The target is a DUF3592 domain-containing protein from Cytophagales, possibly a single domain of it.

Target sequence: MKNVHRYLPWILVFIAFFWLGWRYYKKEANKKMVEENYFFAVGKISNYGYRGTYRNYYLTYSFKVGDELYSKLTSIPYKLFPDCEYDFSICSDKEFWIAYEIGNPSNSLINLDIEIQGIEDPVPPKNLDGFR

Starting nanobody, numbered sequentially rather than by an antibody scheme: QVQLVESGGSLVQPGGSLRLSCAASGRSISYYAVGWFRQAPGKEREFVAAIAGGDDKTNYADSAKGRFTLSRDNTKNTVYLQMNSLKPDDTAVYYCAAVYGSQVASKPEYYNYWGQGTQVTVSS

Predicted starting complex, target first:
């Protein structure tokens, strides 16, 4: 009876690993669905920020499909766009390629490595390498 | 943004031929999937044909197969729909539409940019 407290930390570690594994699997499955059937759109950043003591950074991007506007919040590397934290107007005009699942645009990926604002007649990528 | 203008619609007799053009401006059409749709009076807009960006893979509605041919001329920034063996049932306003992609889609709601339409009338 007195060893029940020793097993609780192990049970919590197991639950955390299972949950992390499930999130990874779900993210990869959603990415595969986009890769099988996708169209491109041009997207913009609509929100940029962080949360928590260690500043986990996030952005929200938005894009149109037909008349409908879609938005998605995604995590990003530490301070990917450092000037955006201090002045969002620096980021609000940035444009990126969005790849979205045909028929389900809520499932989308963004390529944050290629900025396309101000480029006349931008060339879309040949594949989804670099899309997250 | 890409802007699309259709042209080439006219009155033609049954069995005749007609070539529709979808001229793009503002952006190169070579990266877009381009679809042709048509709408007869009192009917819903229906898919006719589509050509993918990049590799020019095509898809035709059953009513168009064997009679209609899509092509793209990137030097003129234009997509053509060659319509042969025209029937009275082909009478409609024809629209072109575009979306960035290397795949084709047959549903109008998947296309982001639309032209104004061109009237095709077959027979009397």
């Amino acid at each position: 009876m007195k060893n029940v407290h020793r097993y609780l930390p192990w049970i919590l570690v197991f639950i955390a690993f299972f949950w992390l594994g499930w999130r990874y699997y779900k993210k990869e499955a959603n990415k595969k669905m986009v890769e099988e059937n996708y169209f491109f759109a041009v997207g913009k950043i609509s929100n940029y920020g962080y949360r928590g003591t260690y500043r986990n950074y996030y952005l929200t991007y938005s894009f149109k499909v037909g008349d409908e506007l879609y938005s998605k919040l995604t995590s990003i590397p530490y301070k990917l766009f450092p000037d955006c934290e201090y002045d969002f107007s620096i980021c609000s005009d940035k444009e990126f390629w969005i790849a979205y699942e045909i028929g389900n645009p809520s499932n989308s990926l963004i390529n944050l490595d290629i900025e396309i604002q101000g480029i006349e007649d931008p060339v879309p990528p040949k594949n989804l390498d670099g899309f997250r | 943004q890409v802007q699309l203008v259709e042209s080439g619609g006219s009155l033609v007799q049954p069995g005749g031929s007609l070539r529709l053009s979808c001229a793009a401006s503002g952006r190169s059409i070579s990266y877009y999937a381009v679809g042709w749709f048509r709408q007869a009076p009192g009917k819903e807009r229906e898919f006719v044909a589509a050509i993918a960006g990049g590799d020019d893979k095509t898809n035709y509605a059953d009513s168009a197969k064997g009679r209609f041919t899509l092509s793209r001329d990137n030097t003129k920034n234009t997509v053509y729909l060659q319509m042969n063996s025209l029937k009275p049932d082909d009478t409609a306003v024809y629209y072109c539409a575009a979306v960035y992609g290397s795949q084709v889609a047959s549903k109008p709601e998947y296309y982001n940019y639309w032209g104004q339409g061109t009237q095709v009338t077959v027979s009397s």

All structures here are computed, and every change in binding is a prediction rather than a measurement.

## Mutant 1: A105->L

Replacing A105 in the binder's CDR3 with leucine reduces predicted binding. The alanine rests against target F39, while the mutant cannot be placed reliably. There may be room for only a small side chain beside this ring, and the starting design remains the running best.

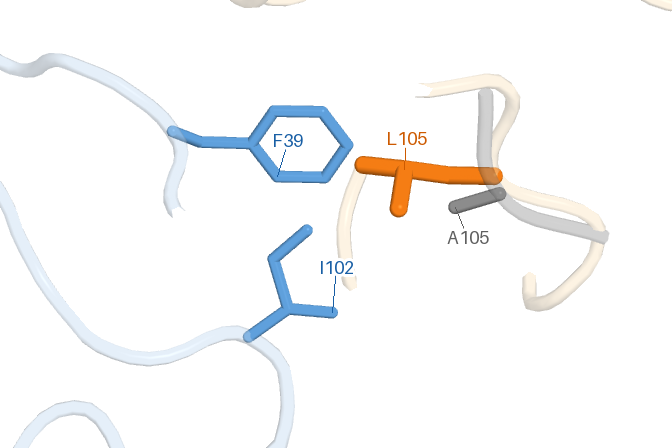
A105->L, overlaid on the earlier pose near target F39 and I102, with the old side chain gray, the new one orange and target residues blue. Here and below, any dashes link polar atoms that lie close in one sampled model; only those that persist from model to model count as bonds in the text.

## Mutant 2: Q103->R

With Q103->R in CDR3, the modelled interaction gets weaker. The glutamine only grazes target E36, N37, Y38, F39 and I102. Arginine could in principle pair with E36, but no dependable binding arrangement emerges, so glutamine stays.

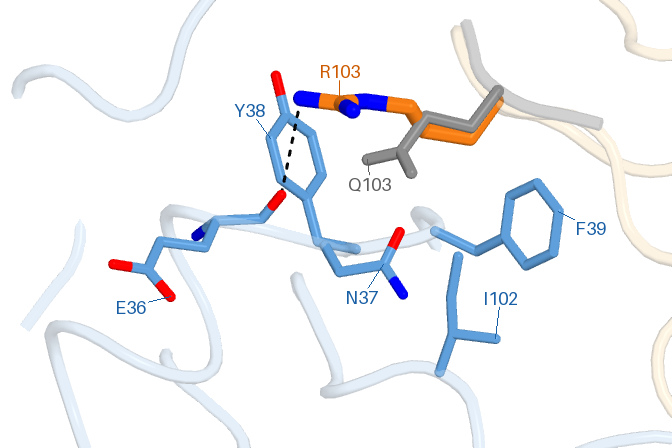
Q103->R beside target E36, N37, Y38, F39 and I102.

## Mutant 3: Y100->I

The CDR3 replacement Y100->I improves predicted binding and gives a new running best. Both residues hydrogen-bond backbone to backbone with target F40 and pack against F40, W97 and P124. Since the partners are the same, the gain may come from fit: isoleucine is compact and nonpolar, and its branching favors an extended backbone suited to pairing with a target strand.

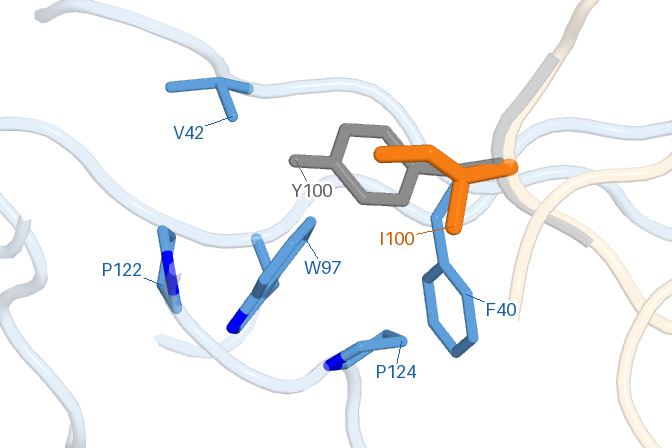
Y100->I among target F40, V42, W97, P122 and P124.

## Mutant 4: Y110->E

Predicted binding is improved by Y110->E, also in CDR3, and the replacement is carried forward. Tyrosine lies against target I102 and G103, whereas glutamate touches only I102. Binder Q103 also loses a hydrogen bond that it makes to target N37 in the preceding design. These losses do not explain the gain, which may reflect the added negative charge.

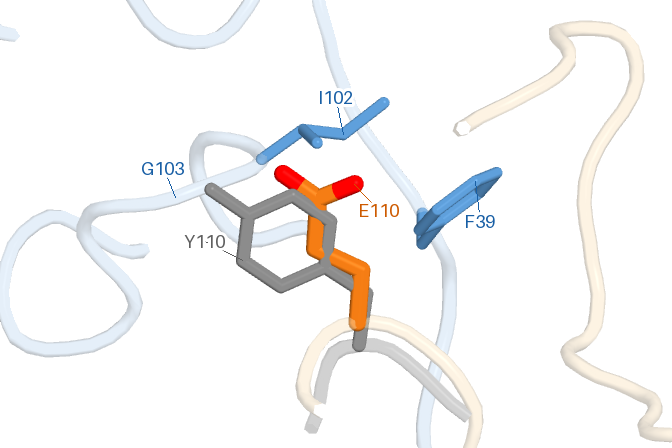
Y110->E near target F39, I102 and G103.

## Mutant 5: Q103->L

Q103->L makes the modelled interaction much weaker. In the running best, this glutamine packs against target N37 and I102, but with leucine the binder's position becomes uncertain. Since arginine also loses here, the site seems to suit a neutral polar side chain, and glutamine is retained.

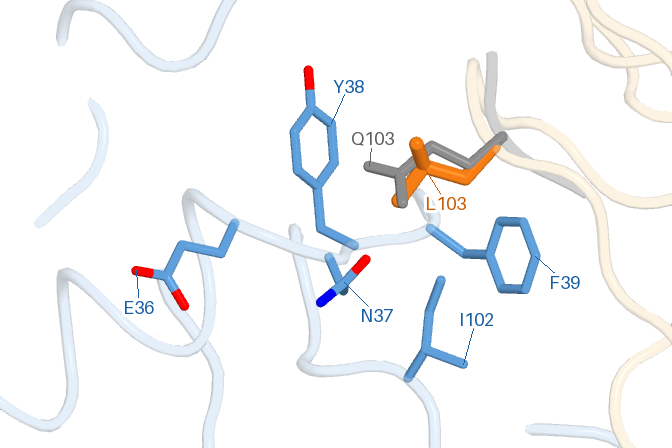
Q103->L beside target E36, N37, Y38, F39 and I102.

## Mutant 6: S102->V

Valine in place of CDR3 residue S102 reduces predicted binding and is not kept. Neither residue makes a lasting contact with the target, so any effect is probably indirect. The small, polar serine may allow a loop shape that valine disfavors.

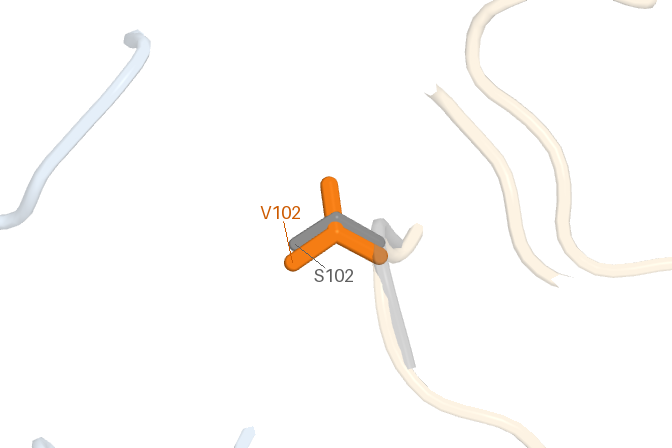
S102->V, with no target residue close enough to draw.

## Mutant 7: Y31->A

In CDR1, Y31->A greatly reduces predicted binding. The tyrosine ring lies against target V123 and P124, and the alanine mutant has no reliable placement. A methyl group probably cannot cover this nonpolar stretch of target loop, so tyrosine stays.

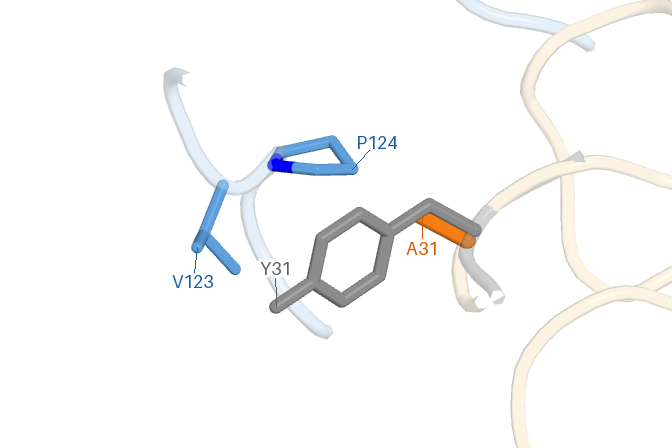
Y31->A next to target V123 and P124.

## Mutant 8: V99->F

The modelled interaction gets much weaker with V99->F in CDR3, and the replacement is dropped. Valine packs against target F39, but the phenylalanine mutant yields no trustworthy complex. As at binder position 105, added bulk beside F39 probably crowds a close fit.

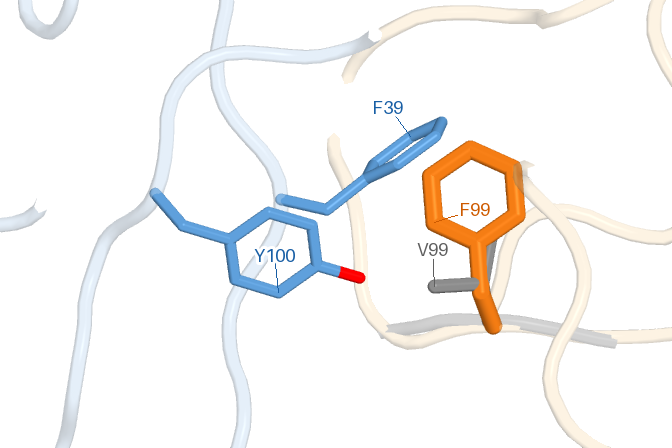
V99->F, overlaid on the earlier pose near target F39 and Y100.

## Mutant 9: Y32->L

Y32->L in CDR1 strengthens the modelled interaction, and this mutant becomes the running best. Neither side chain touches the target consistently. The neighboring binder Y31, however, gains a hydrogen bond to target D121 and gives up its packing on V123. Leucine may therefore help by letting Y31 settle differently.

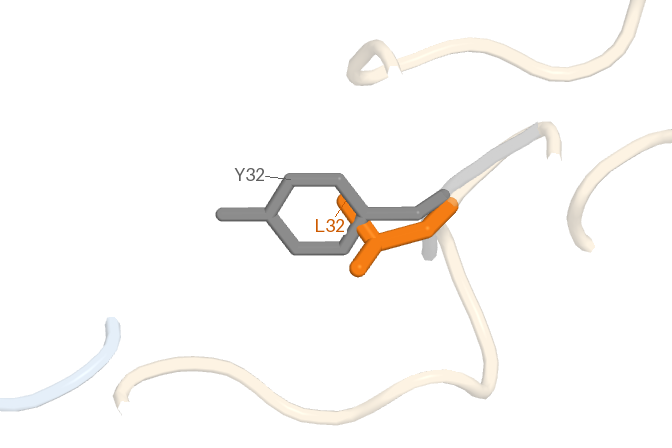
Y32->L, with no target residue within drawing range.

## Mutant 10: A33->T

Predicted binding is essentially unchanged by A33->T in CDR1. Both residues only brush target F39, and binder R27 loses its packing against target D121 at no evident cost. This peripheral position appears to tolerate a slightly larger side chain, but the running best keeps alanine.

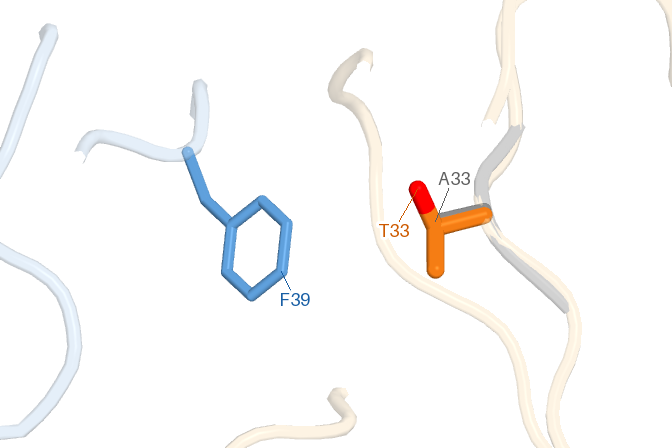
A33->T near target F39.

## Mutant 11: S102->V

Made again, now alongside binder L32, S102->V once more weakens the modelled interaction. Neither serine nor valine has a steady target partner, so the contacts offer no explanation. The repeat is consistent with a role in shaping CDR3, and serine stays.

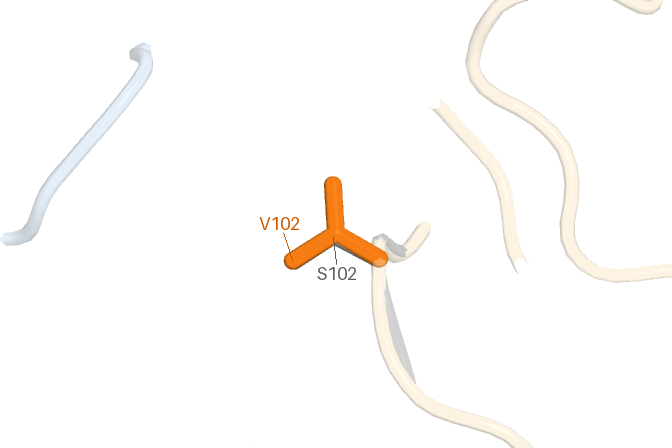
S102->V in the later design, with no target residue near enough to draw.

## Mutant 12: G26->D

The CDR1 replacement G26->D leaves predicted binding about the same and is not adopted. Glycine and aspartate alike have only marginal contact with target D121. The two acids probably stay too far apart for their repulsion to matter.

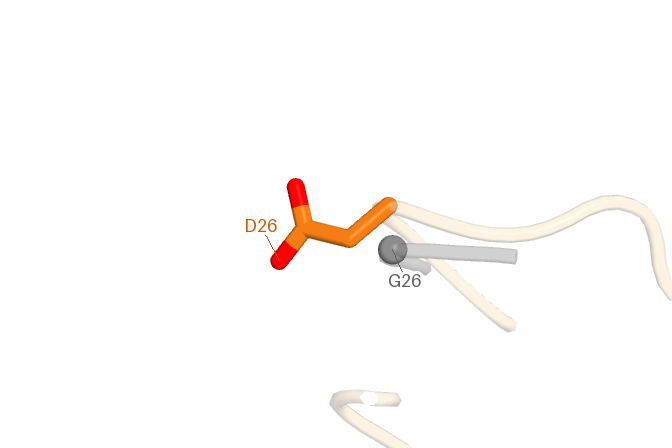
G26->D, with no target residue close enough to show.

## Mutant 13: N112->H

With N112->H in CDR3, predicted binding is sharply reduced, so asparagine remains. It packs against target V65 and hydrogen-bonds to target Y100 and the backbone of G66. Histidine keeps the V65 and Y100 contacts but loses the G66 bond, which suggests that the amide's geometry matters. A new salt bridge between binder R27 and target D121 does not compensate.

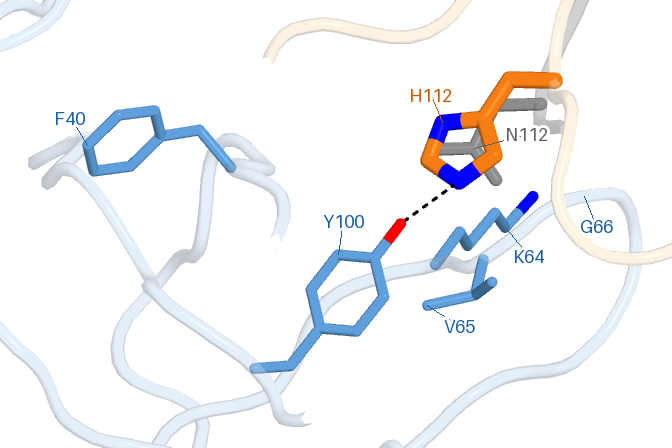
N112->H among target F40, K64, V65, G66 and Y100.

## Mutant 14: I100->M

I100->M weakens the modelled interaction and is set aside. Methionine preserves the backbone bond to target F40 and the packing on F40 and W97, but trades P124 for A41, while binder Y31 regains contact with target V123. Isoleucine now outperforms both tyrosine and methionine, suggesting that a short, branched side chain fits this hydrophobic patch best.

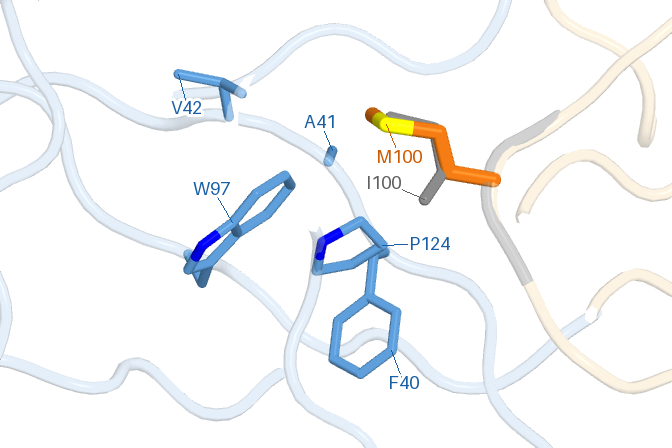
I100->M among target F40, A41, V42, W97 and P124.

## Mutant 15: E110->D

Shortening binder E110 to aspartate leaves predicted binding effectively unchanged. Both acids pack against target I102, so their exact reach seems to matter little. The running best keeps glutamate.

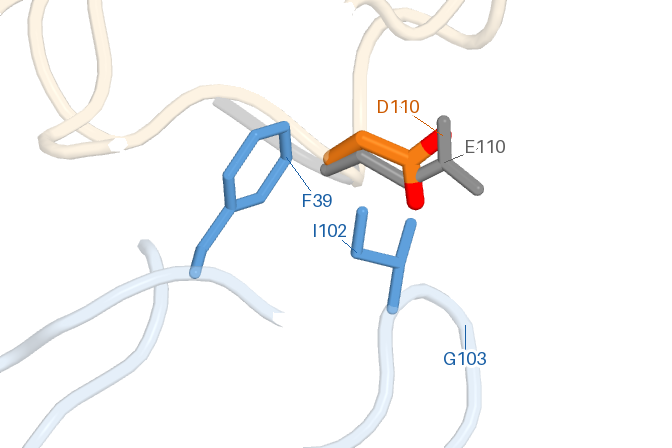
E110->D near target F39, I102 and G103.

## Mutant 16: E110->T

For E110->T, the modelled interaction gets far weaker, and glutamate again stays. Threonine still touches target I102, so the contacts do not account for the loss. Glutamate beats both tyrosine and threonine and is matched by aspartate, which points to a preference for negative charge, although no salt bridge appears here.

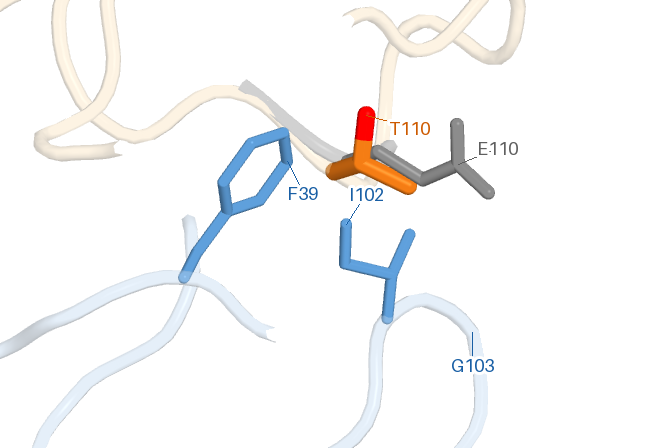
E110->T near target F39, I102 and G103.

## Mutant 17: Y31->F

Removing the hydroxyl with Y31->F greatly reduces predicted binding, and tyrosine is retained. It hydrogen-bonds to target D121 and packs against D121 and P124, whereas phenylalanine lies on V123 and P124 without that bond. Taken with the alanine mutant, this suggests that the site uses both the ring and its hydroxyl.

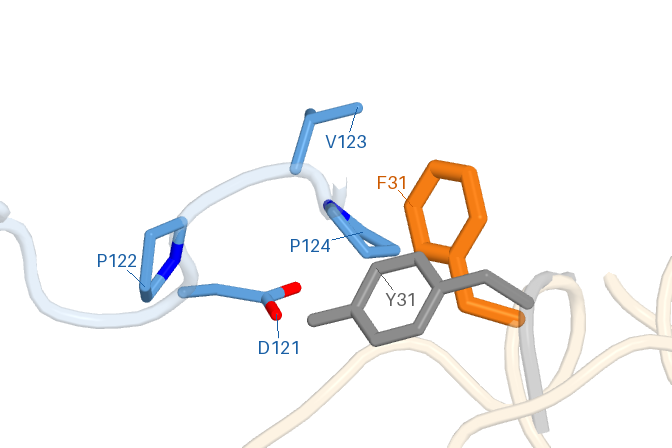
Y31->F beside target D121, P122, V123 and P124.

## The resulting design

The best design overall is mutant 9, which carries Y32->L, Y100->I and Y110->E. Its predicted binding is greatly improved over the start, though the modelled interface is only moderately certain.

Final sequence: QVQLVESGGSLVQPGGSLRLSCAASGRSISYLAVGWFRQAPGKEREFVAAIAGGDDKTNYADSAKGRFTLSRDNTKNTVYLQMNSLKPDDTAVYYCAAVIGSQVASKPEEYNYWGQGTQVTVSS

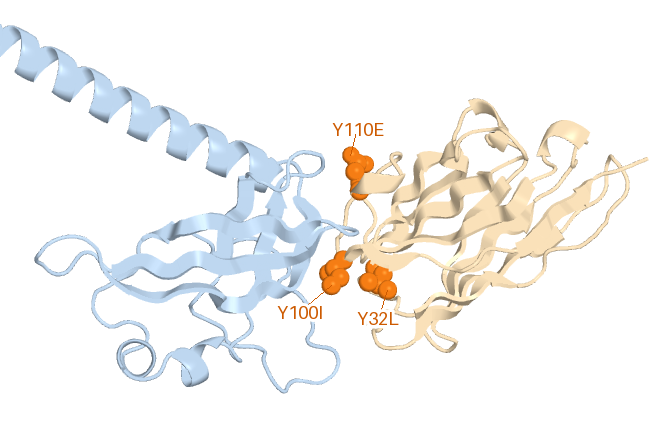
The final complex, with the target pale blue, the binder pale orange and the side chains that differ from the start as orange spheres.

## What the predictions favor

CDR3 carries most of the interface. The predictions favor a compact, branched hydrophobe at binder position 100, packed against target F40, W97 and P124, with its backbone bonded to F40. They favor the small binder residues V99 and A105 against target F39, and an acid at binder position 110 beside target I102. Neutral amides suit binder position 103, near target N37 and I102, and position 112, where asparagine bonds to target G66 and Y100.

In CDR1, the predictions favor Y31, packed on target P124 and hydrogen-bonded to D121, with leucine next to it at position 32. Binder R27 and S28 also engage target D121, through packing and a backbone hydrogen bond respectively, but neither is varied here. Binder positions 26 and 33 tolerate the replacements tried without gain.

The changes to avoid in the binder are added bulk at 99 or 105, methionine at 100, valine at 102, arginine or leucine at 103, loss of the acid at 110, histidine at 112, and removal of the ring or hydroxyl of Y31.